# Designing a minibinder for a freshwater metagenome protein

The target is an unannotated protein from a freshwater metagenome, possibly just one domain of it. The site spans helices, a strand near the N-terminus and adjoining loops.

Target sequence: MATVRLRRGAQEDVAKADGSQLSAIANGLKKLQVSPDLRGEALGDNLAGYRKLVLGCRKLRIVYKYDPLEDLVIVIAIGRRRDEEVYKLALSRISDDSADSLGDI

The starting binder is a helical protein of 73 residues: SLEEQRKELFASVEIYNLLSQGVSVPEAIRRIRRRFPDLDKAAIARSVRAAAREIIRYMSREERRAFERRNAQ

The predicted pose of the binder on its target:
């Protein structure tokens, strides 16, 4: 099983979610903990090295990176696929990887 | 409330993280109660114990024996 951490931006995405979205997000995060390398799909282009997990409601995605050496999942963004919203969020945040991702939980 | 649901989501993530890292059930309960003082203490204990029973299903035989030894004391 992997350690799952949310960067600050992803924590803010959770803070904006409604109750049904929170349920879908919680289930998705648990899936990443139990089999992070068998879940989701690899992303390409500007997000090469990152992955996405489609949540049960199909409107939401989790964008994350998996480090197999540390057995660590870092969640970058949680958002809708519509208008590439979640991918744009992820792109804007990947330069901020120096931030303490779970210090404020 | 949504704020409580959000705290419960983050508490759940941290519970699974601690157990997967080999932290014992009593220690995980103590750390979660410290991290999330606004959540009901008894509910935290139940959630940690429930997570421990679930996580065993994803462990190898060797991992399960190590986990059980840590939690038998």
């Amino acid at each position: 099983m992997a350690t799952v951490r949310l960067r600050r931006g992803a924590q803010e995405d959770v803070a904006k979610a409604d109750g049904s979205q929170l349920s879908a997000i919680a289930n998705g995060l648990k899936k990443l903990q139990v089999s992070p390398d068998l879940r989701g799909e690899a992303l390409g282009d500007n997000l090469a090295g990152y992955r996405k997990l489609v949540l049960g409601c199909r409107k939401l995605r989790i964008v994350y990176k998996y480090d197999p050496l540390e057995d660590l999942v870092i969640v970058i963004a949680i958002g809708r696929r519509r208008d590439e919203e979640v991918y744009k969020l992820a792109l804007s945040r990947i330069s901020d990887d120096s931030a303490d991702s779970l210090g404020d939980i | 409330s949504l704020e409580e649901q959000r705290k419960e989501l983050f508490a759940s993530v941290e519970i699974y993280n601690l157990l997967s890292q080999g932290v014992s059930v009593p220690e995980a309960i103590r750390r979660i109660r410290r991290r999330f003082p606004d959540l009901d203490k008894a509910a935290i204990a139940r959630s940690v114990r429930a997570a421990a029973r679930e996580i065993i299903r994803y462990m190898s035989r060797e991992e399960r024996r190590a986990f059980e030894r840590r939690n038998a004391q």

All structures and outcomes here are computed by a prediction model rather than measured. Each candidate is compared with the baseline, the best design so far. Substitutions are always in the binder, and target residues are identified as such.

## The third helix and the target's strand

How does Y58F compare with the baseline in predicted affinity? It matches it closely. In the binder's third helix, phenylalanine rests against target V34 just as tyrosine does, which suggests that the hydroxyl adds little. The baseline keeps Y58.

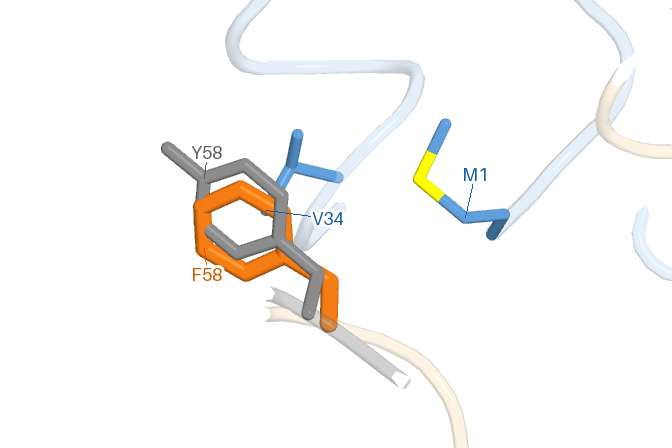
Y58F near target M1 and V34, with the old side chain gray, the new one orange and target residues blue. These views use one predicted model apiece and draw its polar contacts as dashes; the discussion ignores those that don't recur across predictions.

Does N17D leave predicted binding unchanged? No, it drops sharply, and the model finds no reliable bound arrangement. N17, in the first helix, lies against target T3 and hydrogen-bonds to target Q33 and the backbone of target V4. Aspartate has nearly the same shape, but it is charged and lacks the amide's hydrogen-bond donor, either of which could explain the loss.

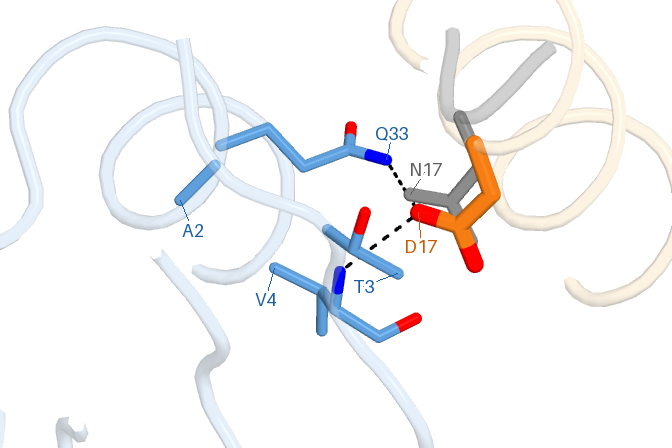
N17D beside target T3, V4 and Q33.

## Along the first helix

Does R6M+F10L+Q21Y compromise predicted binding? Yes, severely, leaving no dependable placement on the target. In the baseline, R6 touches target A15, F10 covers target Q11 and V14, and Q21 hydrogen-bonds to target T3. A charge, an aromatic ring and an amide all go at once, so this candidate cannot show which matters most.

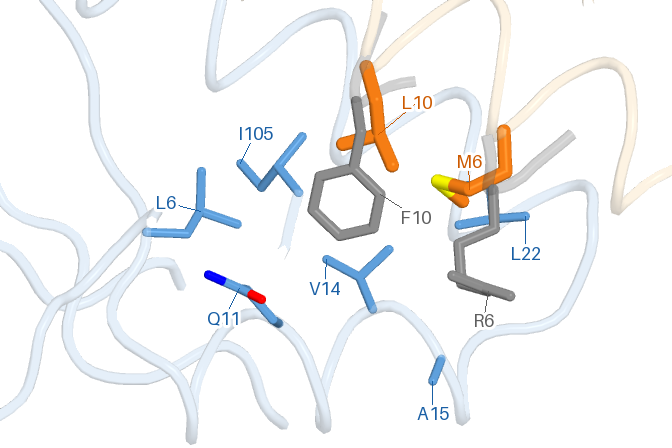
R6M+F10L overlaid on the baseline's pose, near target Q11, V14 and A15.

After L9G, is the binder expected to attach better? No, far less well, and its position becomes uncertain. L9 nestles among target V14, L22, I25 and A26, a hydrophobic patch well suited to leucine. Glycine probably leaves that patch uncovered and may also destabilize the binder's helix.

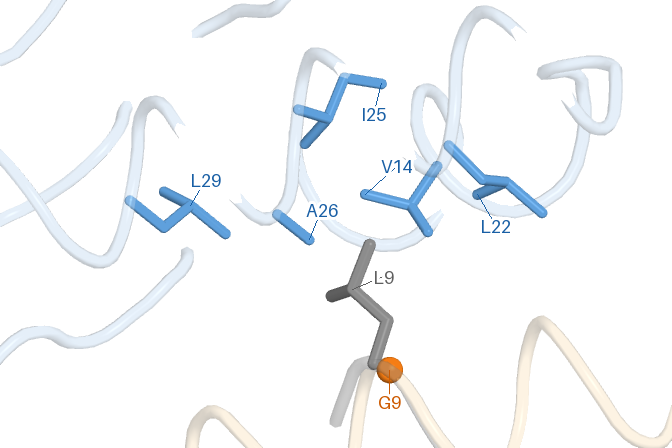
L9G overlaid on the baseline's pose, among target V14, L22, I25 and A26.

Does L2F+F10M+F36Q sacrifice predicted binding strength? Yes, it does. F2 keeps leucine's contact with target D18 and adds target G19, but M10 only grazes target L6 and Q11, giving up the ring's contact with target V14. The backbone hydrogen bond from binder V13 to target Q33 also disappears. Loop position 36 has no lasting target contact in either form. Poorer packing at position 10 is a plausible cause, though it is not isolated here.

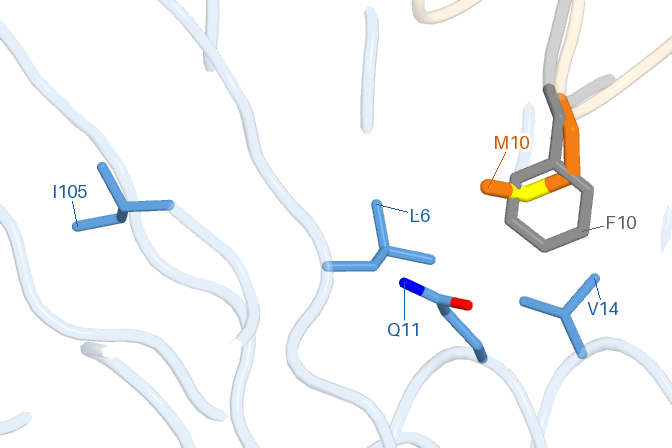
F10M near target L6, Q11 and V14.

## Around the target's N-terminus

Does N17M improve predicted binding? No, it makes it much worse, with no convincing complex. Methionine is neutral but cannot reproduce asparagine's hydrogen bonds to target Q33 and the target V4 backbone. Taken with N17D, this suggests that the position needs the amide's particular hydrogen-bonding pattern.

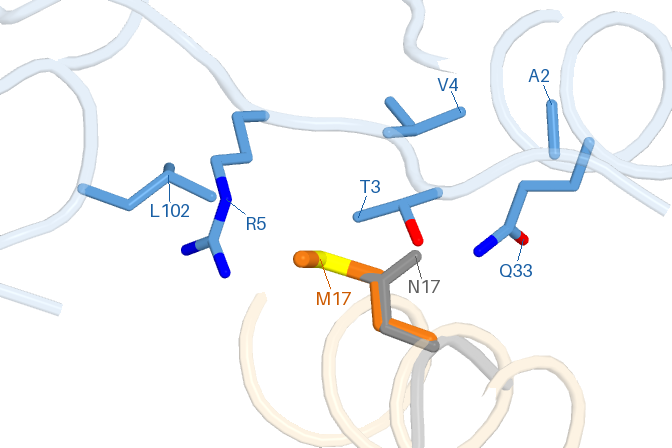
N17M overlaid on the baseline's pose, beside target T3, V4 and Q33.

How does S20N measure up in predicted affinity? It outperforms the baseline and is carried forward. Serine, late in the first helix, simply touches target M1. Asparagine keeps that contact and hydrogen-bonds to the backbones of target A2 and Q33, so its longer reach probably helps. Elsewhere, binder R6 gains a hydrogen bond to the target A17 backbone, and binder M59 settles against target M1.

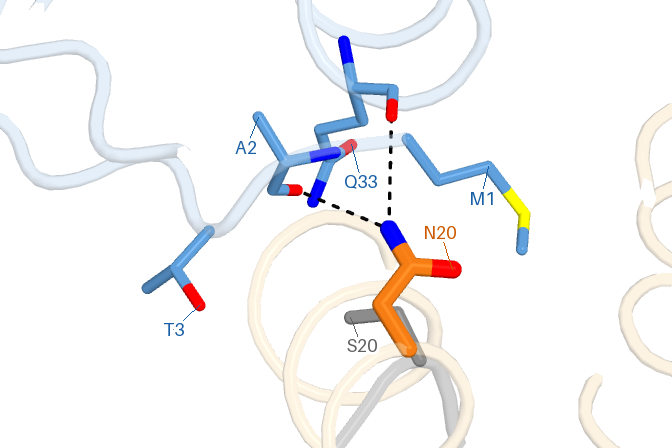
S20N among target M1, A2, T3 and Q33.

## The middle and ends of the first helix

Does F10L on its own leave predicted binding unchanged? No, it falls steeply. Phenylalanine lies against target Q11 and V14, whereas leucine makes no sustained target contact. Binder Q21 also loses its hydrogen bond to target T3. Being hydrophobic is apparently not enough here, and the ring's breadth seems necessary to reach the surface.

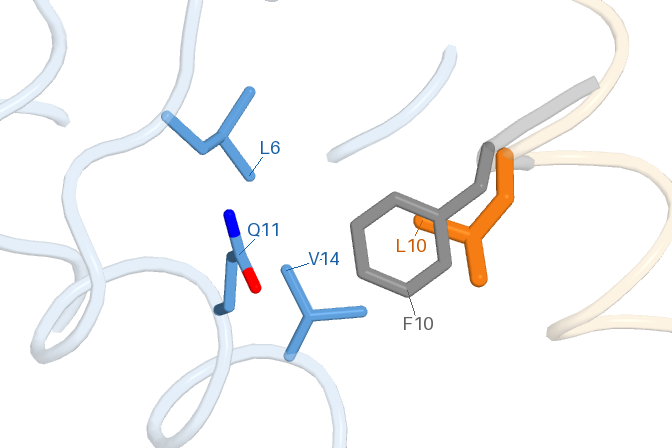
F10L near target L6, Q11 and V14.

Does N20F compromise predicted binding? No, it roughly matches the baseline, which keeps N20. Phenylalanine gives up the hydrogen bonds to the target's backbone but lies against target M1, A2 and D71. Added packing may offset the lost bonds, suggesting that there is more than one way to improve on serine's short reach.

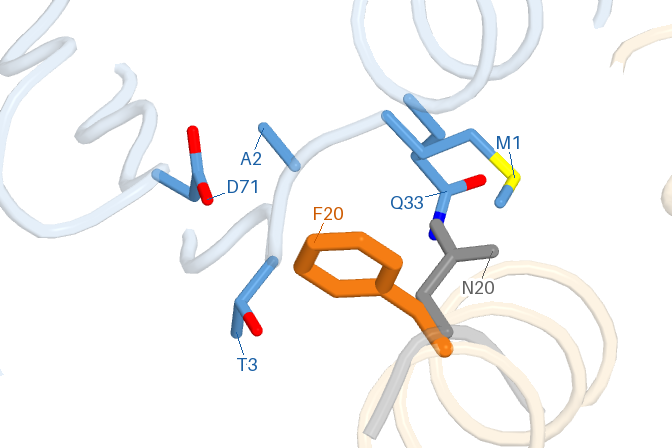
N20F near target M1, A2, Q33 and D71.

With L9Y, is the binder expected to hold the target better? No, much less well, and the model cannot place it with confidence. Tyrosine is probably too bulky or too polar for leucine's place among target V14, L22, I25 and A26. Since glycine also fares badly, this patch appears to favor a medium-sized hydrophobic side chain.

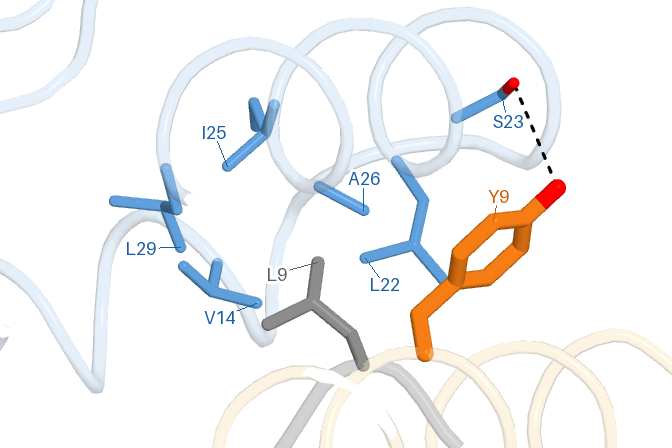
L9Y among target V14, L22, I25 and A26.

Does L2I+R6H+F10N sacrifice predicted binding strength? Yes, heavily, and no trustworthy bound structure emerges. In the baseline, L2 touches target D18, while R6 lies along target A15 and L22 and hydrogen-bonds to the backbones of target A15 and A17. Histidine lacks arginine's reach, and asparagine lacks the F10 ring that covers target Q11 and V14. Given F10L, losing the ring might suffice, so the effects at positions 2 and 6 remain unresolved.

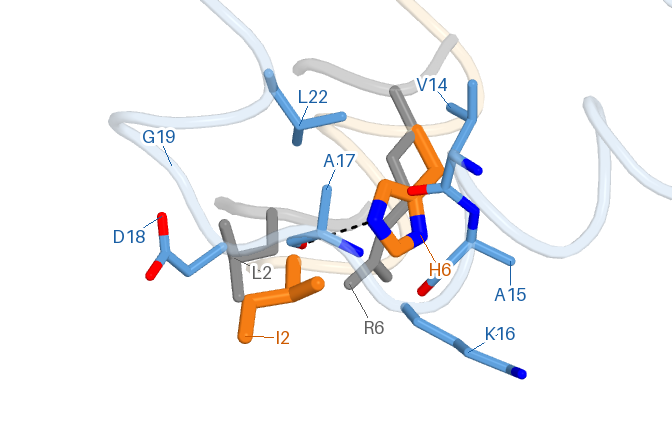
L2I+R6H near target V14, A15, A17, D18 and L22.

Does Q5F improve predicted binding? No, it makes it worse. Glutamine only brushes target G19 and L22, while phenylalanine presses against both and against target S23. However, binder L2 loses its contact with target D18. The rigid ring may nudge the start of the helix out of place, so a local gain in packing need not help the whole interface.

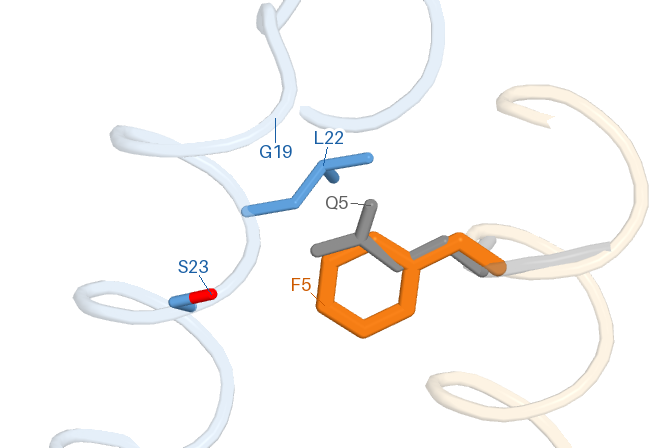
Q5F beside target G19, L22 and S23.

## Facing the target's helices

Where does Y16Q stand against the baseline in predicted affinity? It falls far short. Tyrosine, in the first helix, spreads across target K30, Q33 and V34, but glutamine touches only Q33. Binder V13, N17 and N20 all lose their hydrogen bonds to target Q33 as well. The ring therefore seems both to cover surface and to hold the neighboring polar network in position.

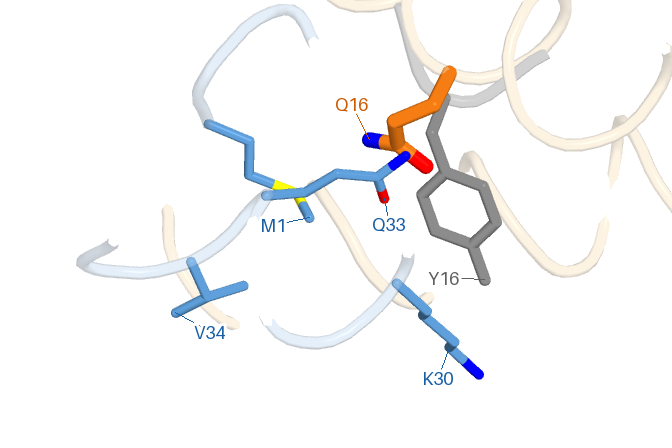
Y16Q beside target K30, Q33 and V34.

Does Q5M+F10Y+E63Q leave predicted binding unchanged? No, it goes up, and this candidate becomes the baseline. M5 packs against target G19 and L22, which glutamine only skims, and its flexibility may suit this spot better than the stiff ring of Q5F. Y10 retains the aromatic contact with target Q11 and V14. Position 63, in the fourth helix, has no persistent target contact before or after.

Binder R6 gains contact with target V14 but loses its hydrogen bond to the target A17 backbone, and binder I55 leaves target M1. The improvement belongs to the combination, since none of these substitutions is tested alone.

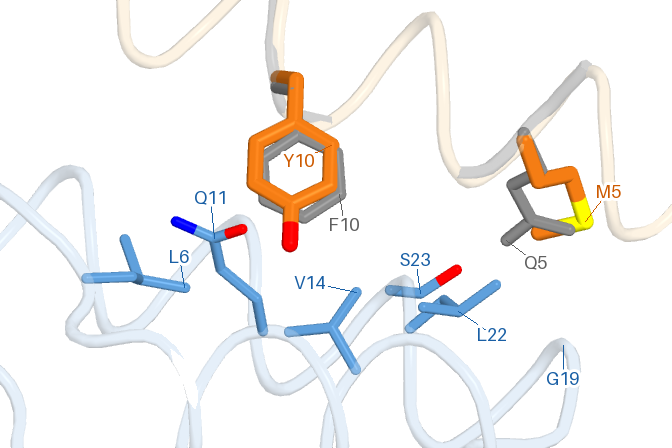
Q5M+F10Y near target Q11, V14, G19 and L22.

Does Y10S compromise predicted binding? Yes, drastically, and the model no longer settles on a bound position. Serine keeps a hydroxyl but is probably far too short to cover target Q11 and V14. As with F10L, the loss points to the ring as the useful feature.

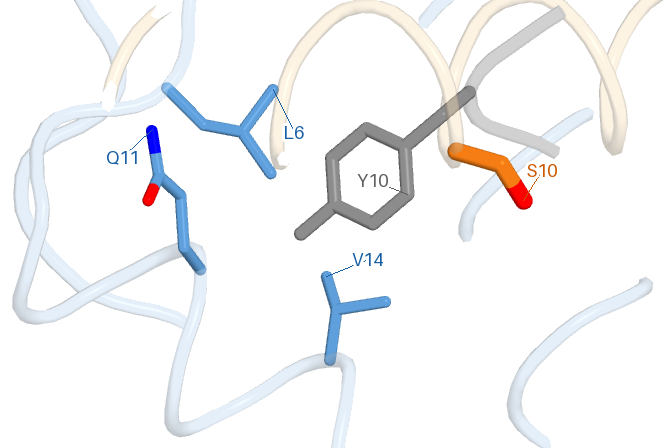
Y10S near target L6, Q11 and V14.

## Beside the target's A26 and K30

After E54R, is the binder expected to attach better? No, less well. E54, in the third helix, lies against target K30 and forms a salt bridge with it, whereas arginine scarcely reaches that lysine. Replacing attraction with like charges probably explains the decline, which comes despite new contacts of binder L9 with target L29 and binder I55 with target M1.

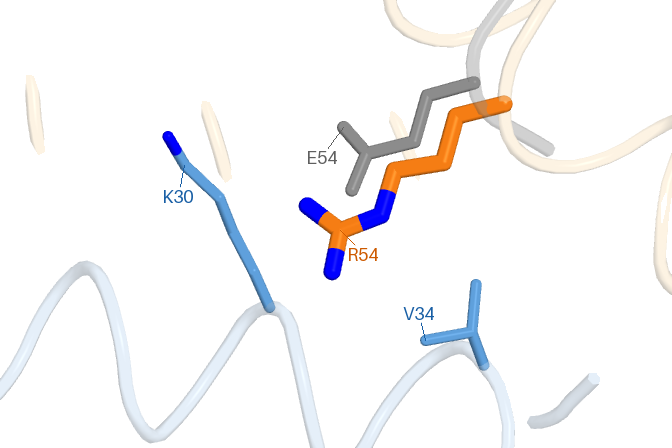
E54R near target K30 and V34.

Does S12Q sacrifice predicted binding strength? No, strength improves, and the substitution is kept. Serine, midway along the first helix, makes only glancing contact with target Q33. The longer glutamine hydrogen-bonds to the backbone of target A26, probably adding an anchor that serine cannot reach.

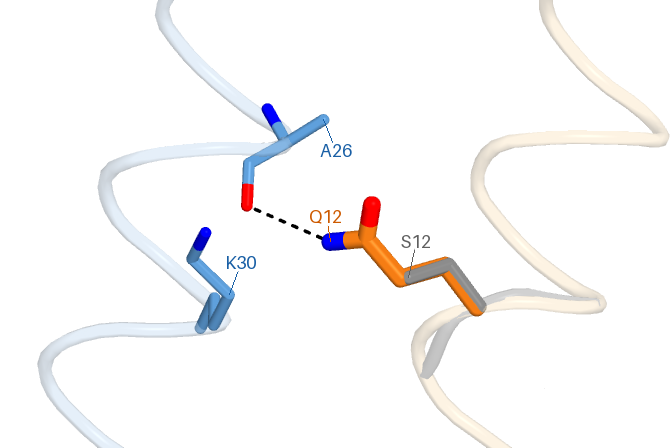
S12Q beside target A26 and K30.

## What this target wants

The best design overall carries Q5M+F10Y+S12Q+S20N+E63Q. It is predicted to bind far better than the starting binder, with a confidently modelled interface.

Final sequence: SLEEMRKELYAQVEIYNLLNQGVSVPEAIRRIRRRFPDLDKAAIARSVRAAAREIIRYMSREQRRAFERRNAQ

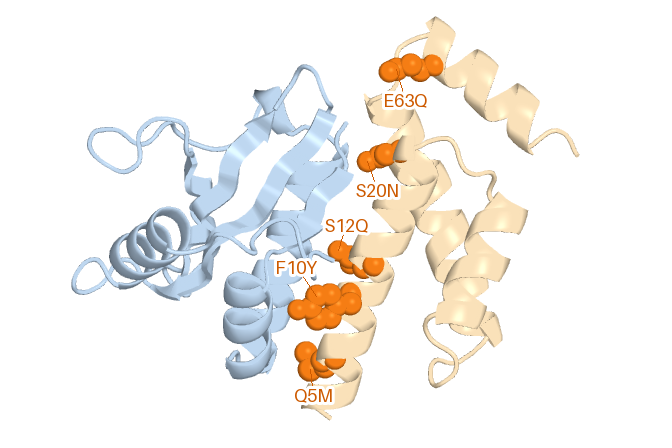
The final complex, with the target pale blue, the binder pale orange and side chains that differ from the start as orange spheres.

The predictions favor an interface carried mainly by the binder's first helix. They call for leucine at position 9 against the hydrophobic patch around target I25 and A26, and phenylalanine or tyrosine at 10 over target Q11 and V14. Tyrosine at 16 covers target K30, Q33 and V34, while asparagine at 17 bonds to target Q33 and the target V4 backbone.

Around this core, they favor glutamine at 12 to reach the target's backbone, and asparagine or phenylalanine at 20 beside the target's N-terminus. In the third helix, glutamate at 54 pairs with target K30, and either tyrosine or phenylalanine at 58 suits target V34. Methionine at 5 fits against target G19 and L22, though its support comes only from a combination.

The predictions argue against removing the rings at 10 or 16, placing glycine or tyrosine at 9, exchanging the amide at 17 for aspartate or methionine, crowding position 5 with phenylalanine, or setting a positive charge at 54 opposite target K30.